# Fitting a helical minibinder to a bacterial rhodanese-like protein

How can a small helical protein cover a surface that mixes oily side chains, exposed loop backbone and positive charge? Nonpolar groups need partners of the right shape, while polar groups pay a price if they lose their water and gain nothing in return. This site, on a bacterial rhodanese-like domain-containing protein, poses both problems.

Target sequence: MFAMLMGLKGIAPRALHARLGRDGMTVVDVNASQSWQRARVPGAINLAPDFDAALLPPDHATPLVFYCSNPLCRKAPQAARRAEKLGYANVQVMAAGITGWVSAGLPVDSGS

Starting binder: QNYFESLSPEEKLDLQREYIKKLEKKLSPDEIEEIKATSKAFVEMYRENNSDVDEDMRNMMIDFLRYLKRKLNQ

In silico complex, binder last:
Amino acid sequence: MFAMLMGLKGIAPRALHARLGRDGMTVVDVNASQSWQRARVPGAINLAPDFDAALLPPDHATPLVFYCSNPLCRKAPQAARRAEKLGYANVQVMAAGITGWVSAGLPVDSGS
Amino acid sequence: QNYFESLSPEEKLDLQREYIKKLEKKLSPDEIEEIKATSKAFVEMYRENNSDVDEDMRNMMIDFLRYLKRKLNQ
């Protein structure tokens, strides 16, 4: 919801799944570490919403997708806006979050 | 604007459901999926809080209803 209201570009779970492993894209889970360990989008890295900029790929053309828990979570829209302010040209939010990903029946990674 | 503010939480949830039903024929499958996920998240939050709706949740429900209404009018 907040990505739509903030004018951030969205991506649905099925569309993100179709793009995994393409274009050098980085998927960022901004949930707590325990949530990320339990279930995450395959290959997603785990960062805090106020992440250190050095933890992102240095090439600002890198496509970034942020997500958190569910459509009412503000963490992913906030992290996405931070990435835009840092100069990343291709930022999206999966507003459905990990809850929407799992509900769509899409595969997850787990563990450390 | 004031119309949504006058609704009870239950009335807001019912109206979300009504708007989404009308939008199913207008929007792409991906847009509808996101909107339905958002509506479901509101229902779950409402139930988890024993039907107690704070000001932040109330404002989020209103903002969502305004968004849905705009989509209906496009």

All structures and binding outcomes here are predictions, with no measurement behind them. Each round mutates the incumbent, the best binder so far, and is judged against it.

## The contact face of helices 2 and 3

Round 1. What follows from E34->Y and D56->W? Binder E34 lies against target M4 and A95, and binder D56 forms a salt bridge with target R74.

Result: The model finds binding far less likely and offers no reliable pose. Lost charge pairing or added bulk could be responsible.

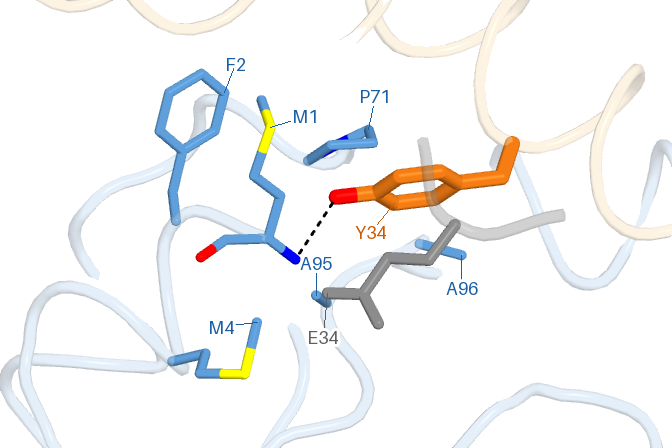
E34->Y near target M4, P71 and A95, with the old side chain gray, the new one orange and target residues blue. The close-ups each come from a single predicted structure, whose polar contacts are dashed; the text follows the consensus of the predictions, so the two can differ.

Round 2. How does F42->W fare? This helix 2 phenylalanine rests on target M1 and L72.

Result: Binding becomes less likely, by the model, and the placement is uncertain. The larger indole may fit poorly where a phenyl ring sat.

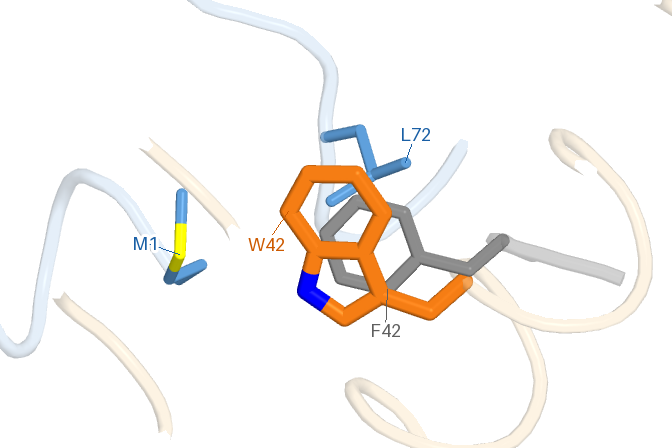
F42->W beside target M1 and L72.

Round 3. What about E33->Q with E34->D? Binder E33 pairs with target R14, while E34 meets target M4 and A95.

Result: The predicted chance of binding is about unchanged, and the incumbent stays. Q33 only grazes target A12 and P13, and D34 only grazes M4 and A95. Neither original contact seems essential in this pose.

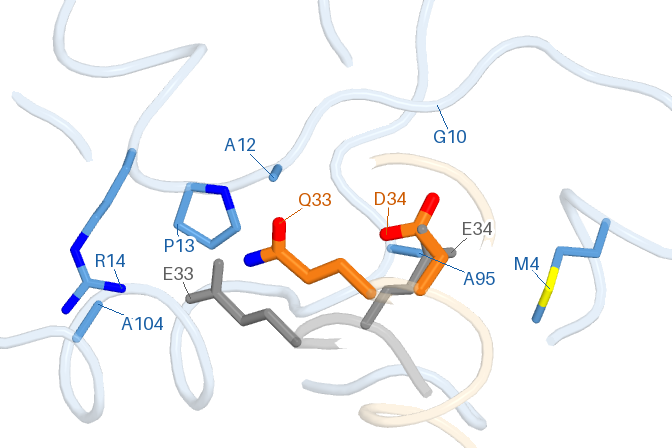
E33->Q and E34->D with target M4, A12, P13, R14 and A95.

Round 4. What do T38->D and Y67->D do? T38 on helix 2 contacts target M1 and P71, and Y67 on helix 3 covers target M4 and L5.

Result: This variant is much less likely to bind, by the model, with no dependable pose. Both mutations bring charge to nonpolar partners, probably at a cost in lost hydration.

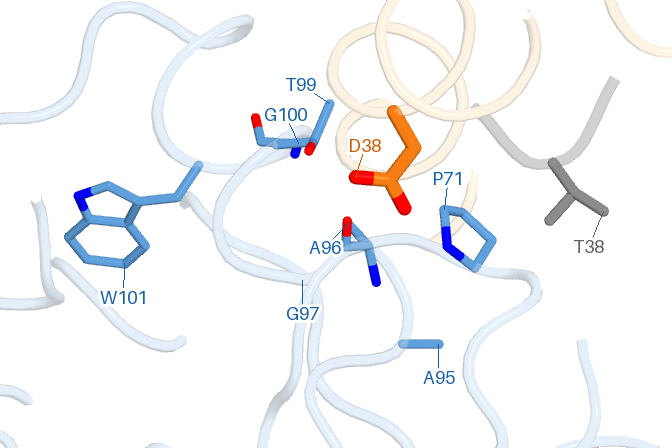
T38->D, overlaid on the incumbent's pose, near target P71, A95 and A96.

Round 5. How do M45->V and D63->I compare? M45 on helix 2 leans on target L72, and D63 on helix 3 just brushes target L5.

Result: The model rates the pair far more likely to bind, and it becomes the incumbent. V45 meets target N70, and I63 packs against L5. The binder also shifts: E33 gains target A12, E34 leaves M4 for G10 and I11, and A41 leaves L72. Giving a leucine a hydrocarbon neighbor in place of a carboxylate plausibly helps, but the two mutations cannot be credited separately.

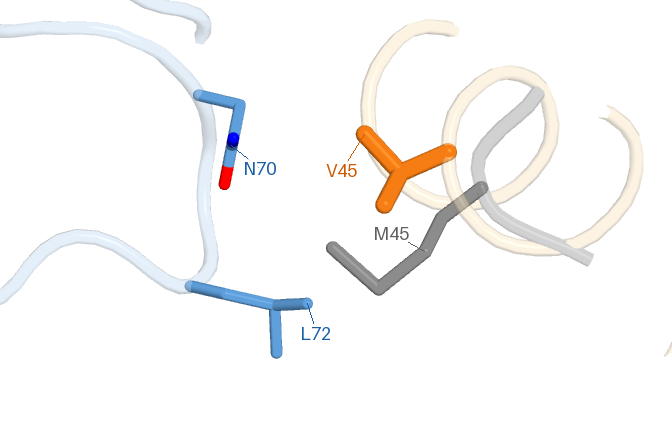
M45->V near target N70 and L72, with the earlier binder overlaid on the variant's pose.

## The middle of helix 2

Round 6. What happens with I35->N and A37->I? Binder I35 has no consistent partner, while A37 sits against target P13.

Result: Predicted binding is far less likely, and no clear arrangement emerges. Isoleucine may crowd the proline, or asparagine, a poor helix former, may unsettle the binder.

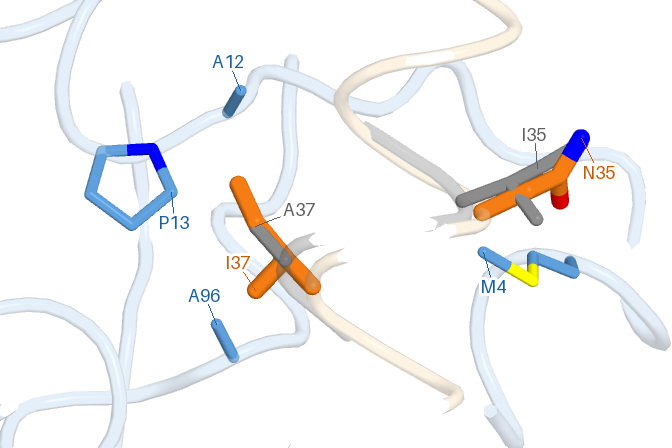
I35->N and A37->I, overlaid on the incumbent's pose, near target M4, A12, P13 and A96.

Round 7. What is the effect of K40->R and F42->H? Binder K40 hydrogen-bonds to target S103, and F42 now contacts target M1, P71 and L72.

Result: By the model, the likelihood of binding drops sharply, leaving the pose unresolved. Histidine may be too polar for this oily patch, though arginine could also contribute.

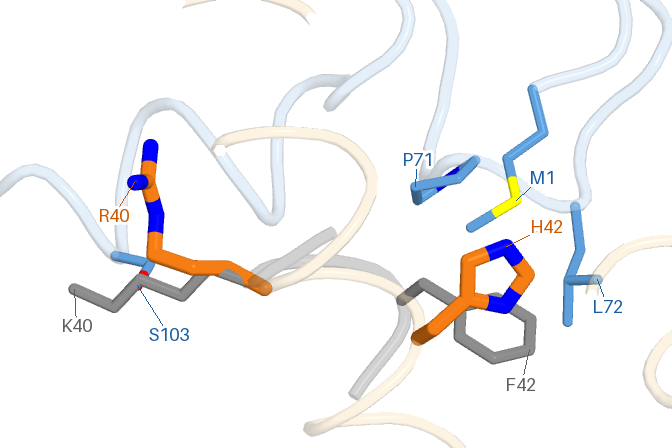
K40->R and F42->H, overlaid on the incumbent's pose, with target M1, P71, L72 and S103.

Round 8. Where do E34->Q and A41->E lead? Binder E34 lies along target G10, I11 and A12, and A41 nestles against target P71 and A96.

Result: The variant is much less likely to bind in the model, which cannot place it reliably. A long, charged side chain probably suits alanine's small nonpolar space badly, but the charge lost at 34 may matter too.

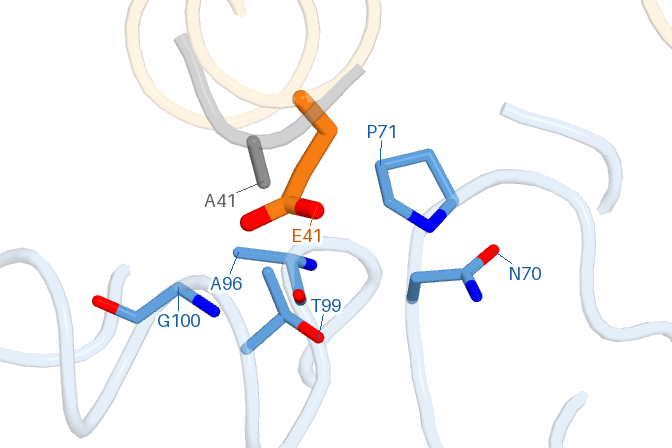
A41->E, overlaid on the incumbent's pose, near target P71, A96 and T99.

Round 9. What comes of E33->L and F42->K? Binder E33 touches target A12, and F42 has its three partners, target M1, P71 and L72.

Result: Binding is again far less likely, by the model, without a trustworthy pose. Lysine puts charge where a ring packed. Together with rounds 2 and 7, this suggests that position 42 needs phenylalanine's size and nonpolar character, although only tryptophan is tested alone.

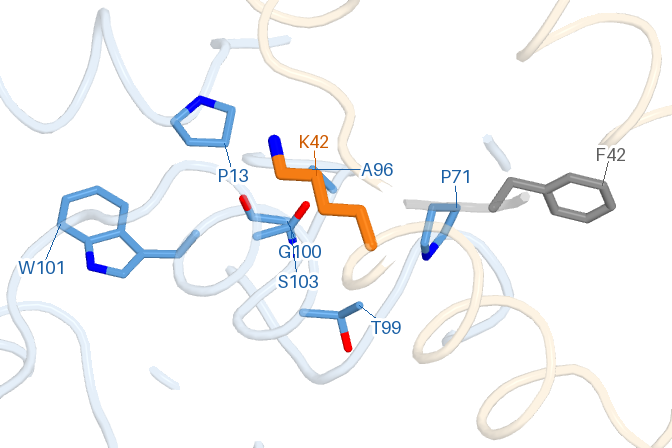
F42->K, overlaid on the incumbent's pose, near target P71, A96 and T99.

## Helix 3 at the target's loop

Round 10. What does M60->F change? The binder's methionine reaches target M1, F2 and L72.

Result: The model makes this binder more likely to bind, so it takes over as the incumbent. F60 keeps M1 and L72 and trades F2 for P71. Elsewhere, binder E33 regains its salt bridge with R14, while T38 loses target M4 and F42 loses M1. A flat, rigid ring probably covers the proline and leucine better than a flexible chain does.

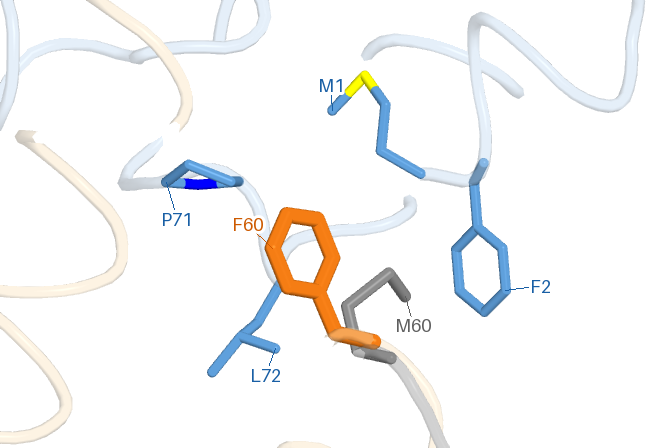
M60->F among target M1, F2, P71 and L72.

## The charged positions along helix 2

Round 11. How does the binder respond to E34->L and K40->R? E34 runs along target G10 through A12, and K40 donates a hydrogen bond to target S103.

Result: The modelled likelihood of binding falls steeply. The pose moves, with L34 now on target P71, A95 and A96 and R40 scarcely reaching S103. Binder D30, A37 and A41 gain target A12, P71 and L72 respectively, but E33 loses A12, A37 loses P13 and A41 loses P71. The new nonpolar contacts apparently do not repay the lost ones.

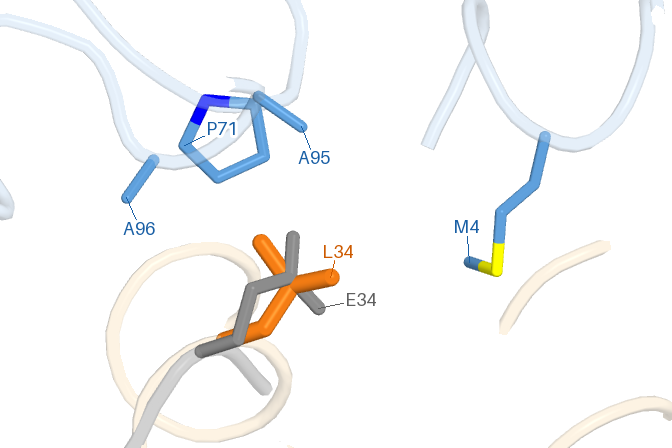
E34->L near target M4, P71, A95 and A96, with the incumbent overlaid on the variant's pose.

Round 12. What does E33->H do alone? The binder's glutamate contacts target A12 and pairs with R14.

Result: It leaves the binder less likely to bind, by the model. H33 makes only a glancing contact with A12 and no salt bridge. The charge pair seems useful in this pose, even though the starting design tolerates its loss in round 3.

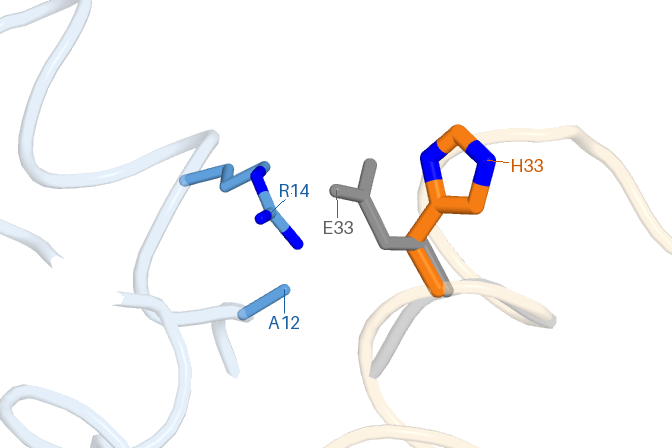
E33->H beside target A12 and R14.

Round 13. What about E31->M? Binder E31 makes no lasting contact with the target.

Result: The model considers binding much less likely. M31 finds no regular partner either, so the contacts do not explain the drop.

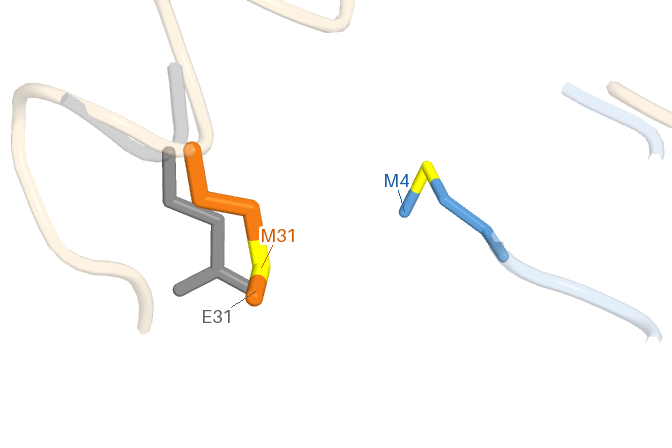
E31->M with target M4.

Round 14. And E31->M together with I35->M? Binder E31 has no fixed partner, and I35 lightly touches target M4.

Result: This pair is far less likely to bind, by the model, and its pose is uncertain. E31->M is already costly alone, so little can be inferred about position 35.

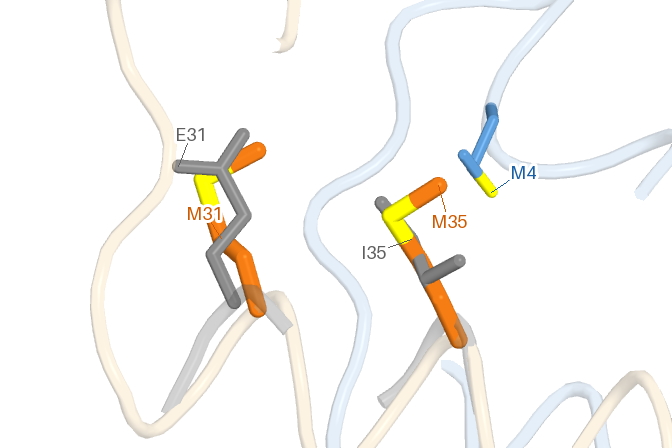
E31->M and I35->M with target M4.

Round 15. How do E33->R and E44->Q fare? Binder E33 meets target A12 and R14, and E44 hydrogen-bonds to target S103.

Result: Binding comes out much less likely in the model. R33 skims A12, and Q44 skims target T99 and S103. Both polar links are gone, and R33 may also repel R14.

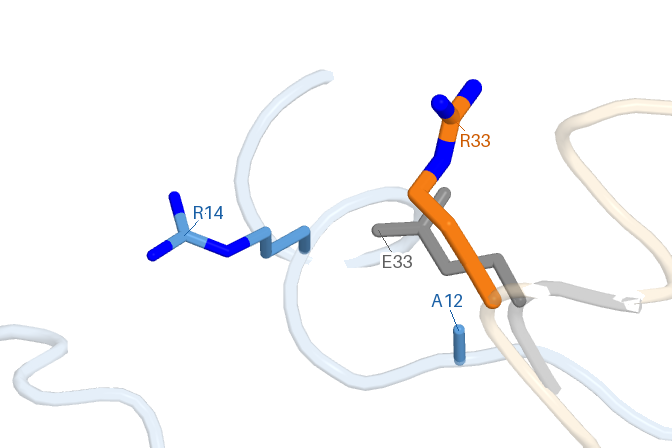
E33->R beside target A12 and R14.

Round 16. What follows from E34->M with E44->Q? Binder E34 rests along target G10 through A12, and E44 accepts a hydrogen bond from target S103.

Result: The model judges binding far less likely and settles on no firm pose. Either lost carboxylate could matter. Among the replacements at 34, only the acidic one appears in a variant that holds level, but none is tested alone.

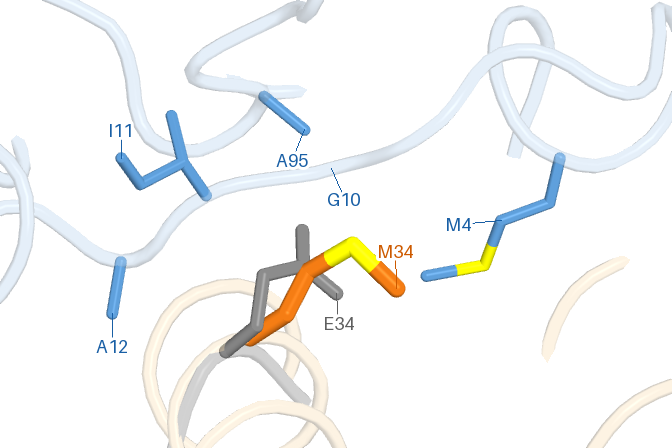
E34->M, overlaid on the incumbent's pose, near target G10, I11 and A12.

## The whole interface

The best design is the round 10 incumbent, carrying M45->V, D63->I and M60->F. By the model, it is far more likely to bind than the start, and its interface is predicted with confidence.

Final binder: QNYFESLSPEEKLDLQREYIKKLEKKLSPDEIEEIKATSKAFVEVYRENNSDVDEDMRNFMIIFLRYLKRKLNQ

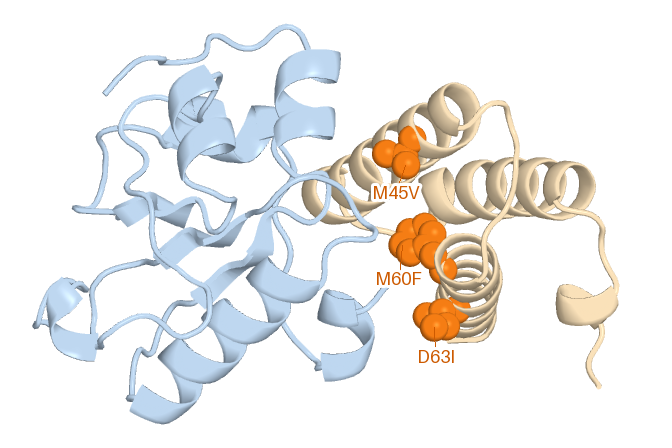
The final complex, with the target pale blue, the binder pale orange and side chains that differ from the start as orange spheres.

The predictions favor a nonpolar center. Phenylalanines at binder positions 42 and 60 cover target P71 and L72, with T38 on P71 and M57 on L72. Binder I63, F64 and Y67 cover target M4 and L5, and V45 meets target N70. Small side chains appear to suit binder 37 and 41, which face target prolines.

Around this center, the model favors keeping binder E33 opposite target R14, D56 opposite R74, K40 and E44 at S103, and an acidic residue at 34 along G10 through A12. Apart from E33, these preferences rest on paired mutations. The predictions argue against charge in the nonpolar center, extra bulk at 37, 41 or 42, and replacing E31 with methionine, even though it has no steady target partner.